# A helical minibinder against the GTPase HflX

The target was HflX from Stieleria varia, a member of a family of ribosome-associated GTPases. The sequence used may represent a single domain.

Target sequence: MKVSESDVAGTRCIIAGLVSAKDKDAPQHIDEVEAMLTRLGATVVGRVVQRRGVSSAKKPGGVTKMNAPLRAATIIGAGKVDELAAMASDRQADTVIFVNPLKTSQESRLKEITGCRVLSLG

Starting binder, 67 residues: PLTPEEREEEEEIERKMEYVKEWLRNNPGASEDEKMWKRLRLVLLVLELQHARAQHAARAAAQAQQQ

Co-folded model of the target and the binder:
């Protein structure tokens, strides 16, 4: 999906996604994303970011399991998706800015659940 | 036509975009986390450039109406 300047100006956004627990700079990067969105005319009303521990993949049984996203349909887990949807309703968000790359099916699923337009920036 | 100030603004954004593109090209072995943030920054810089260009076009159109 093509993203244009008009897609974010005047919107109320939530920044969401899945980041590694090892990425100690993630909060700083999210602060930078928020600042850039604000310069473009968006209002960032919240963040719903899930941290995934890499060490959980080293358990004997867990190492052989497919591991990419916590959920294939949404990247983030069901509880976080519920949190995202609740925050969107509570804070009148119309747009979710997702930091991970999304397949079209993942974008559509998140849009269905949250009621927001979903923009993948990653 | 761009004013000198408008030209410098667009060129600065373009330089930042080139820096990020070059970083990604030169660092294929960087962590997936670092690359994700660089790609995200690149998308936001593209939006910033589009925003600047729209403002400069609106200024030019407003000046044409005064004539």

The site combined a target helix bearing H29, V33, M36, R39 and L40 with nearby V19, D23, V99 and L121, and the N-terminal residues V3 to E5. The binder faced it mainly with its second helix.

Each mutant carried one replacement and was compared with the running best, initially the starting binder. All structures and changes in binding were predicted, and none was measured.

## Along the binder's second helix

After L40M, the binder's predicted affinity was on a par with the running best. Methionine lay against target V33, V99 and L121 just as leucine had, suggesting that either nonpolar side chain could cover this patch. Leucine stayed.

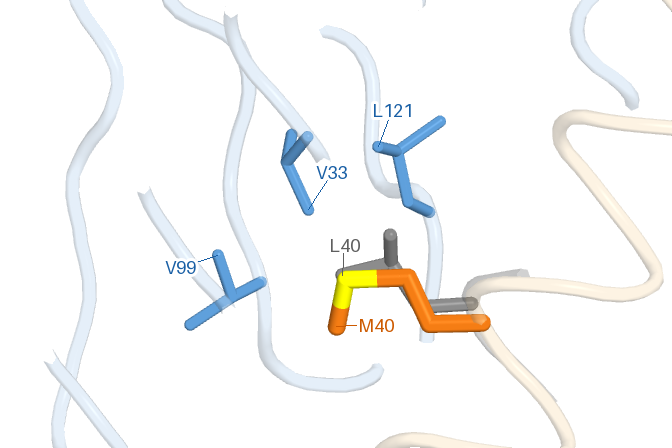
Binder L40M beside target V33, V99 and L121, with the old side chain gray, the new one orange and target residues blue. Only one of the repeated predictions is pictured each time, with dashes for its possible hydrogen bonds; the description keeps to bonds found in a majority of the models.

The L40E change was neutral for predicted binding and was not kept. Glutamate lost target V33 but still reached V99 and L121, perhaps through its methylene groups. Despite its nonpolar neighbors, this position tolerated a charge.

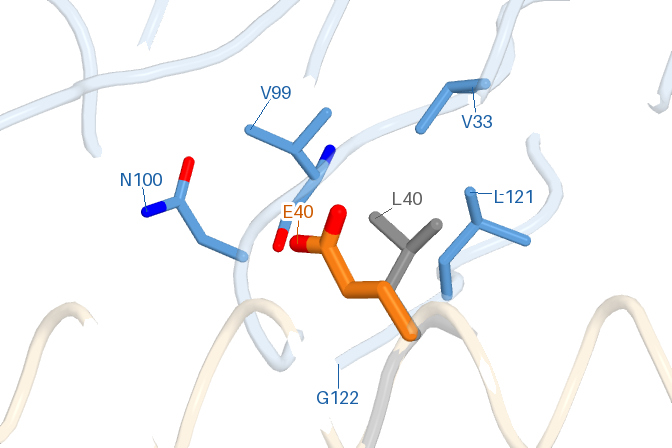
Binder L40E among target V33, V99, N100, L121 and G122.

For M36L, the computed consequence was a loss in binding, so methionine remained. It had rested against target V99, whereas leucine only grazed V99 and N100. The shorter, branched side chain probably reached this loop less well.

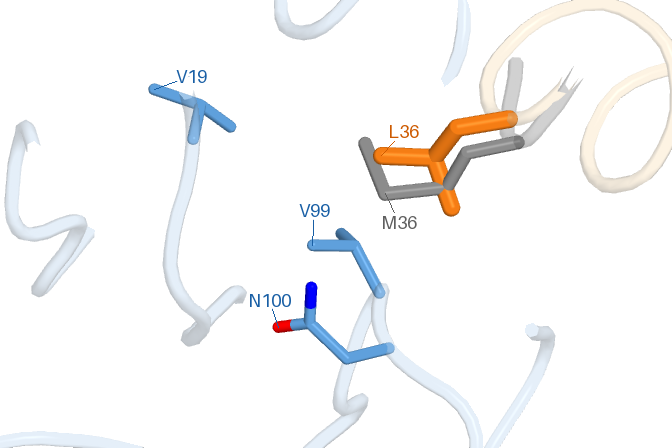
Binder M36L with target V19, V99 and N100.

With A54T on the binder, predicted binding was flat, and alanine stayed. Both residues merely brushed target E5. Elsewhere, binder Q50 settled against E5, while binder V43 lost contact with target L121.

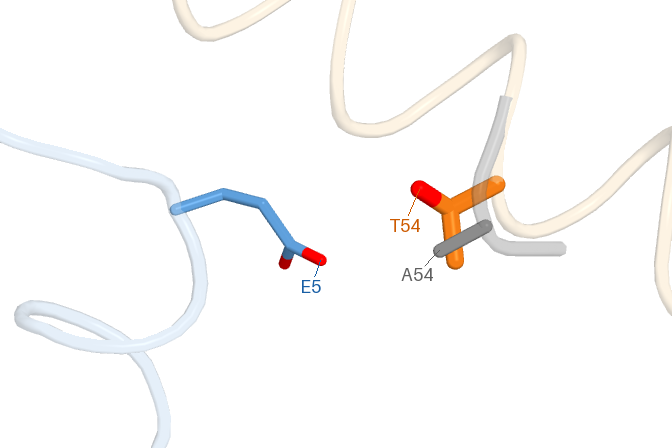
Binder A54T near target E5.

Relative to the running best, binder R39D seemed to disfavor the modelled complex and was dropped. Arginine had only skimmed target L121, and aspartate made no lasting contact, although binder R41 gained a salt bridge to target E32. These contacts did not explain the loss.

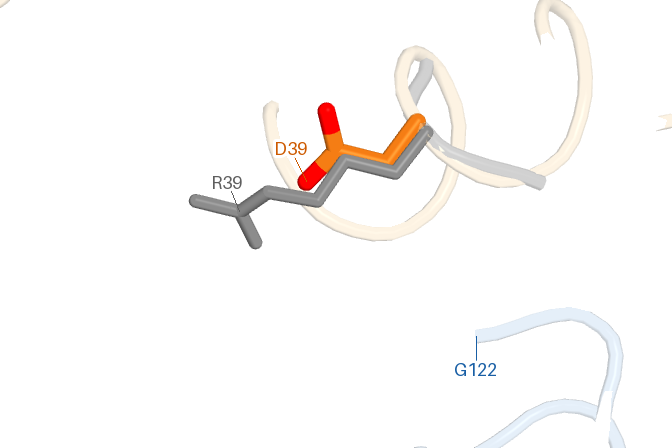
Binder R39D near target G122.

The W37M mutant was modelled as a far weaker binder and was discarded. Tryptophan had nestled among target V19, A26, H29 and I30 while hydrogen-bonding to D23. With methionine, the binder could not be placed reliably. The likely reason was the loss of the indole, which offers both a broad nonpolar face and a hydrogen-bond donor.

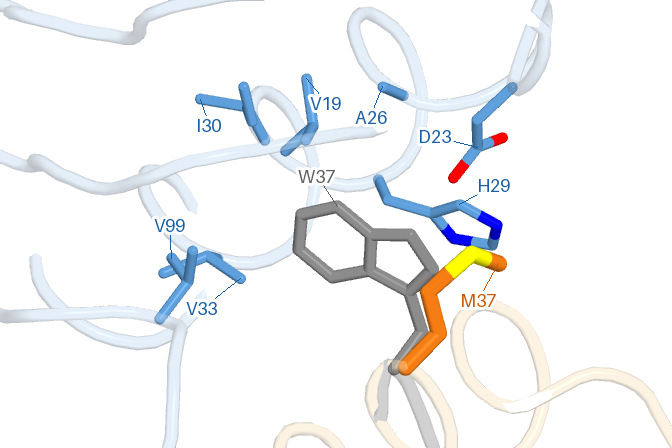
Binder W37M, laid onto the earlier design's pose, with target V19, D23, A26, H29 and I30.

## Around the target helix and N-terminus

After E48L, the binder showed a predicted gain in affinity, and this mutant became the running best. Glutamate had hardly met target M36, R39 and L40, but leucine sat against R39 and L40. It plausibly suited the nonpolar surface formed by a leucine and the aliphatic stem of an arginine. The gain came despite binder V43 losing target L121.

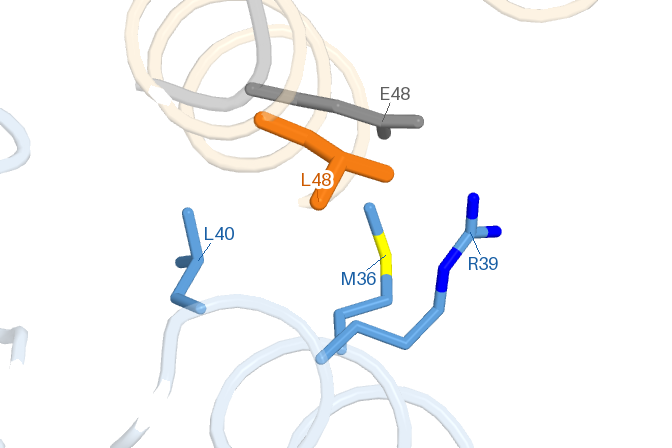
Binder E48L beside target M36, R39 and L40.

The L47E change hurt predicted binding and was not kept. Leucine had contacted target V3, S4 and L40, of which glutamate retained only L40. Binder H51 also lost its hydrogen bond and packing with target E5, while binder R41 paired with target E32. A carboxylate may have been unwelcome on a partly nonpolar patch near acidic E5.

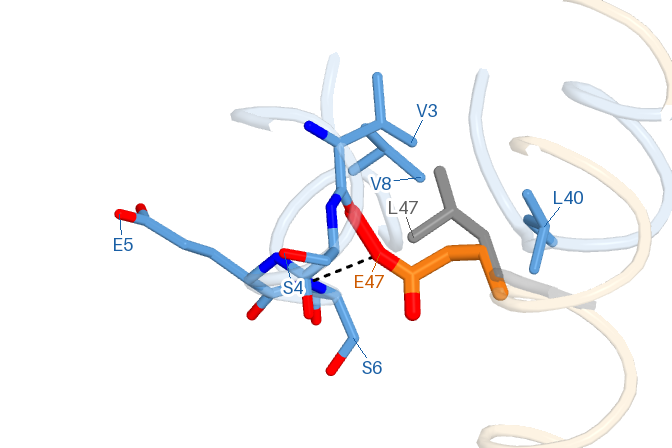
Binder L47E with target V3, S4, E5, S6, V8 and L40.

For L44M, the computed result was no real difference in binding, so leucine stayed. Both side chains met target M36 and L121, with methionine exchanging V33 for L37. Binder L48 meanwhile traded target L40 for M36. One set of nonpolar contacts apparently served as well as the other.

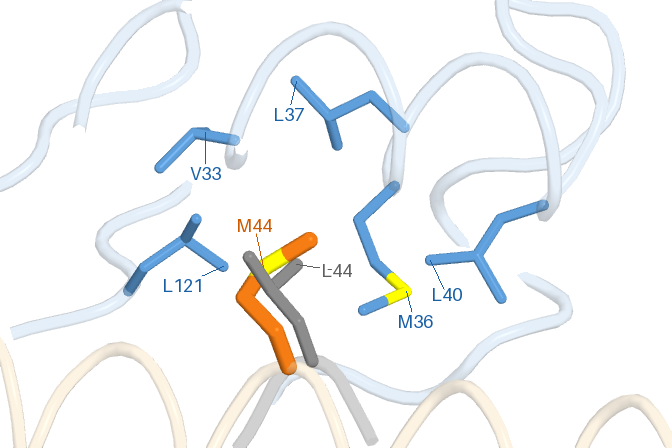
Binder L44M among target V33, M36, L37, L40 and L121.

With E9S on the binder's first helix, predicted binding held level, and the replacement was not adopted. Glutamate had made only glancing contact with target R39, and serine found no regular partner, consistent with a peripheral position. Binder L48 picked up target M36 without evident benefit.

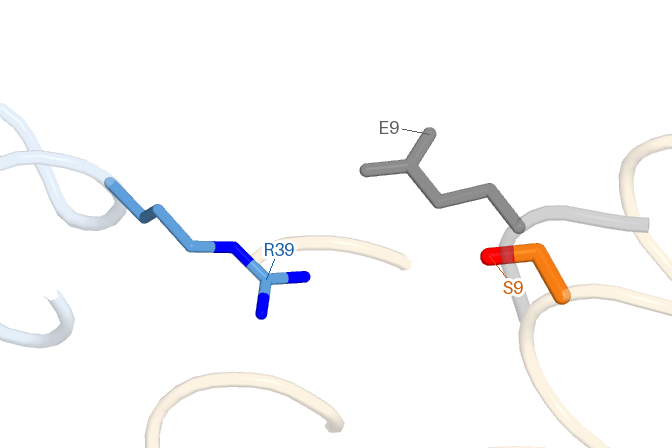
Binder E9S near target R39.

Relative to the running best, W37R strongly disfavored the modelled complex and was rejected. Tryptophan had contacted target V19, A26 and H29 and bonded to D23, whereas the mutant had no dependable binding geometry. Arginine could in principle pair with aspartate, but presumably could not replace the ring in this largely nonpolar pocket.

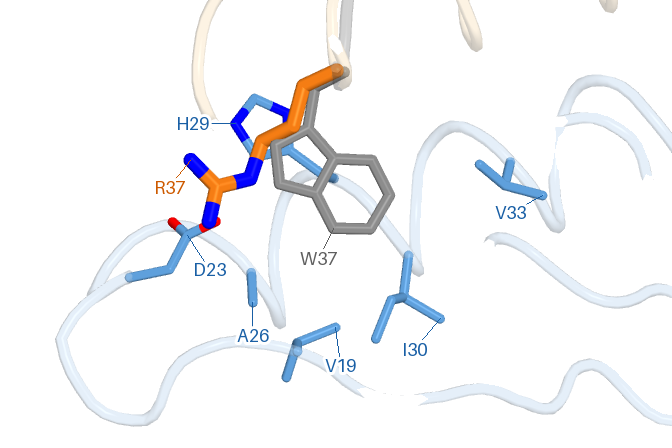
Binder W37R, superimposed on the earlier design's pose, with target V19, D23, A26 and H29.

The W37T mutant was also modelled as a far weaker binder, and tryptophan stayed. Again the binder's placement was uncertain, so no new contacts could be assigned. Threonine was probably too small to span target V19, A26 and H29 while reaching D23.

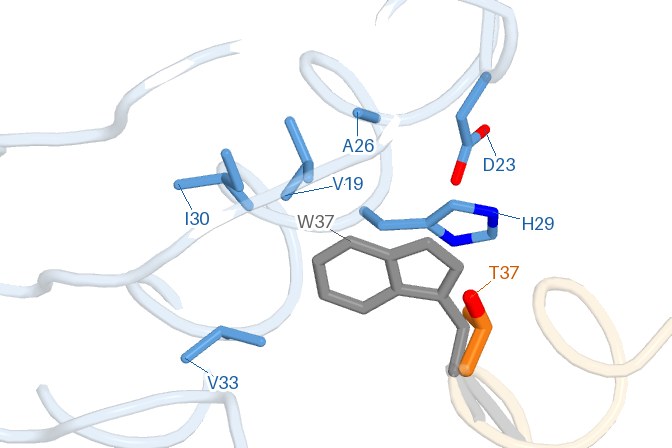
Binder W37T, overlaid on the earlier design's pose, with target V19, D23, A26 and H29.

After L47D, the binder showed a predicted loss in affinity, so leucine remained. Like glutamate, aspartate kept target L40 but lost V3 and S4, and binder H51 let go of target E5. New salt bridges from binder E12 and R41 to target R39 and E32, respectively, did not make up the difference, nor did contact between binder W37 and target V99. Both acids thus seemed ill suited here.

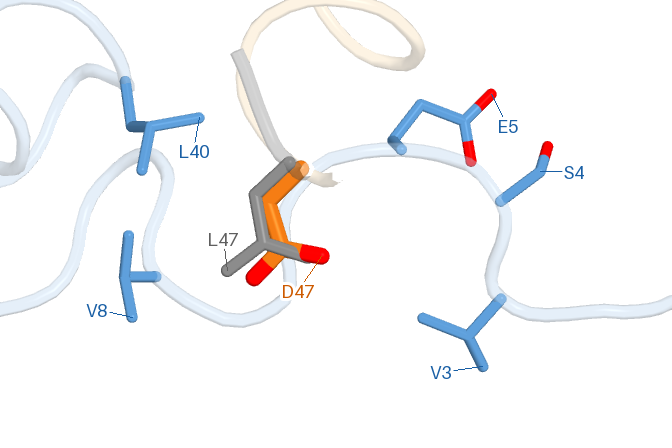
Binder L47D with target V3, S4, E5, V8 and L40.

## Between the target's V99 loop and E5

The binder's M36F change helped predicted binding and was carried into the running best alongside E48L. In the preceding design, methionine no longer held a consistent target contact, whereas phenylalanine lay against V99. Its broad, rigid ring may have covered that valine more effectively. Binder V43 also regained target L121, while binder L40 lost target V33.

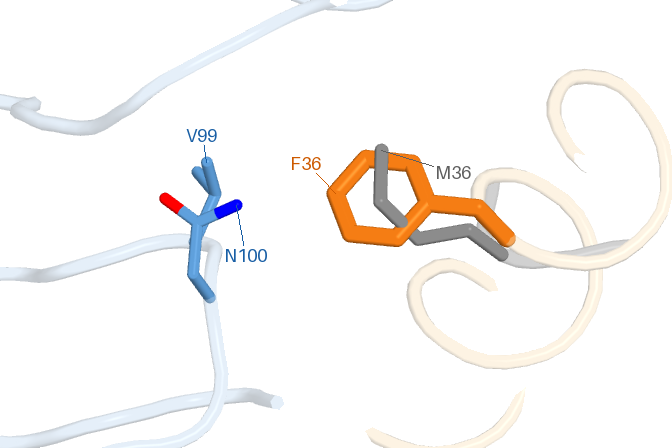
Binder M36F beside target V99 and N100.

For Q50E, the computed outcome was little difference in binding, and glutamine stayed. It had leaned on target E5 and hydrogen-bonded to its backbone, while glutamate only grazed S4 and E5. That bond apparently added little, as is common where water can compete.

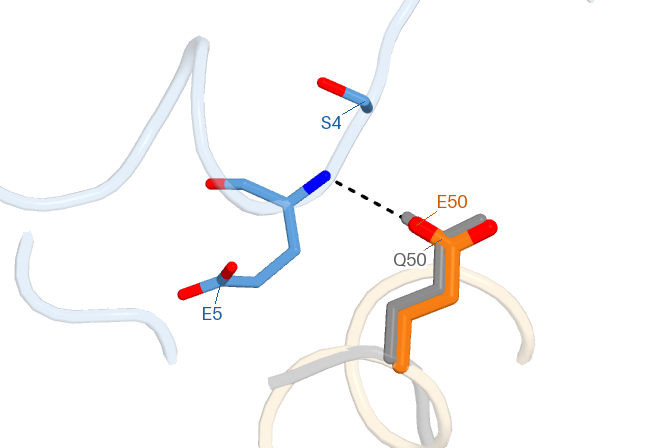
Binder Q50E near target S4 and E5.

With L48E on the binder, predicted binding went down, so leucine was retained. This reversal exchanged packing against target R39 and L40 for a salt bridge to R39, and binder K16 no longer lay close to that like charge. Both electrostatic changes looked favorable, which suggested that leucine's nonpolar contact was worth more.

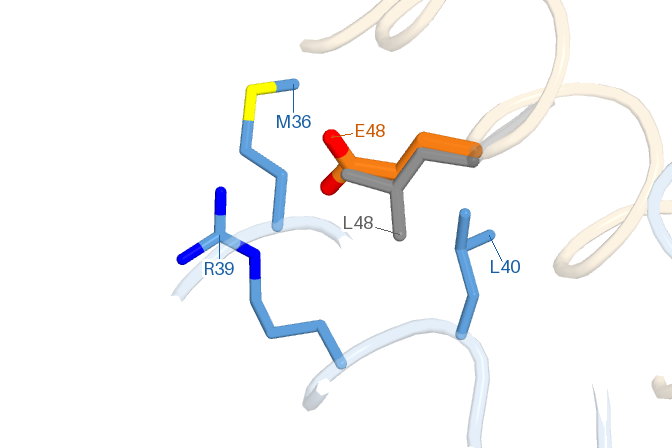
Binder L48E beside target M36, R39 and L40.

Relative to the running best, F36H seemed to leave predicted binding unaffected, and phenylalanine stayed. Instead of packing against target V99, histidine hydrogen-bonded to its backbone and to N67, and contacted M66. Binder D33 and W37 also reached target M66, D33 with a backbone hydrogen bond, but lost packing with D23 and A26, respectively. Binder V43 lost target L121. The gains and losses may have cancelled.

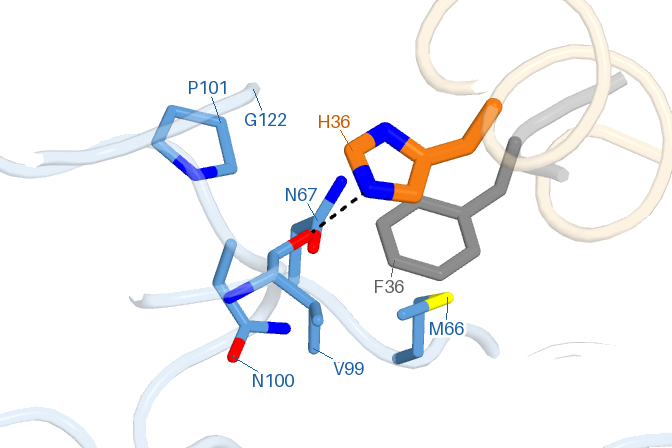
Binder F36H with target M66, N67, V99, N100, P101 and G122.

The A54K mutant was modelled as much the same in binding strength and was not kept. Lysine formed a salt bridge with target E5, which alanine had scarcely reached, and binder R41 paired with target E32. The cost of shedding water from these charges may have offset their attraction.

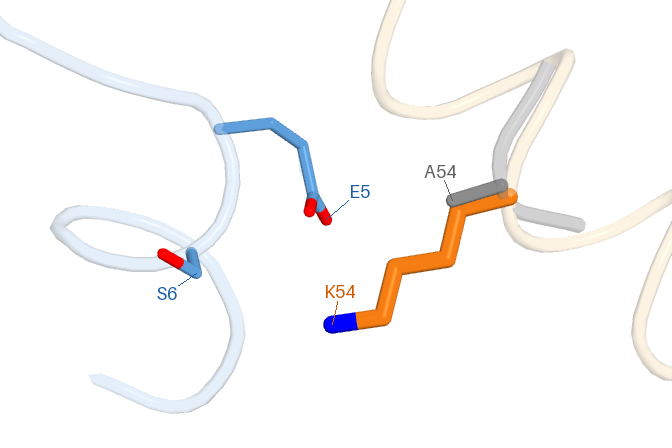
Binder A54K near target E5 and S6.

After L47M, predicted affinity roughly matched the running best, which stayed unchanged. Methionine kept target L40 and exchanged V3 and S4 for S6. Binder Q50 and H51 lost their hydrogen bonds to target E5, and H51 its packing there. Since several of these losses had also accompanied L47E and L47D, the negative charge itself was the likelier cause of those weaker predictions.

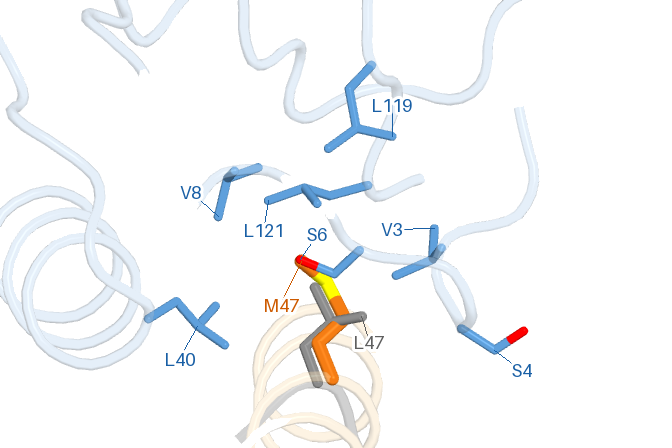
Binder L47M among target V3, S4, S6, V8, L40, L119 and L121.

## The interface as a whole

The best design overall was M36F+E48L. It was predicted to bind far better than the starting binder, and its interface was modelled with confidence.

Final sequence: PLTPEEREEEEEIERKMEYVKEWLRNNPGASEDEKFWKRLRLVLLVLLLQHARAQHAARAAAQAQQQ

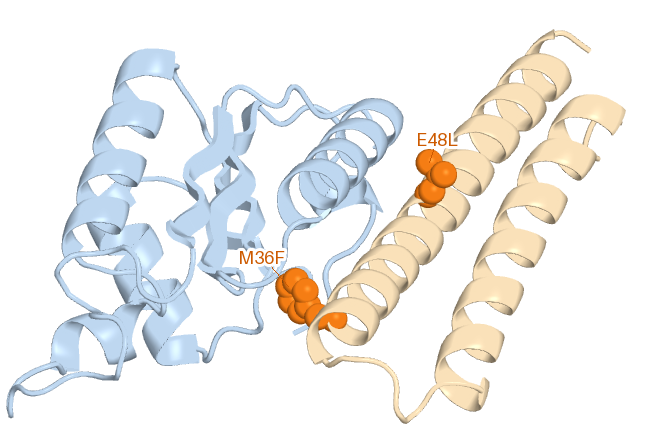
The final complex, with the target pale blue, the binder pale orange and the side chains changed by M36F+E48L as orange spheres.

Above all, the predictions favored tryptophan at binder position 37, against target V19, A26 and H29 and hydrogen-bonded to D23. They also favored leucine at 48, against target R39 and L40, and a ring at 36 beside target V99, where phenylalanine and histidine fared alike. Position 47 was best served by an uncharged, nonpolar side chain, either leucine or methionine. Those two also served at binder positions 40 and 44, over target L121, although 40 accepted glutamate as well.

On the binder, the predictions argued against replacing W37, placing an acid at 47, or using glutamate at 48, aspartate at 39 or leucine at 36. Extra salt bridges brought no clear predicted benefit, and both gains came from nonpolar side chains that reached target surface their predecessors had left poorly covered.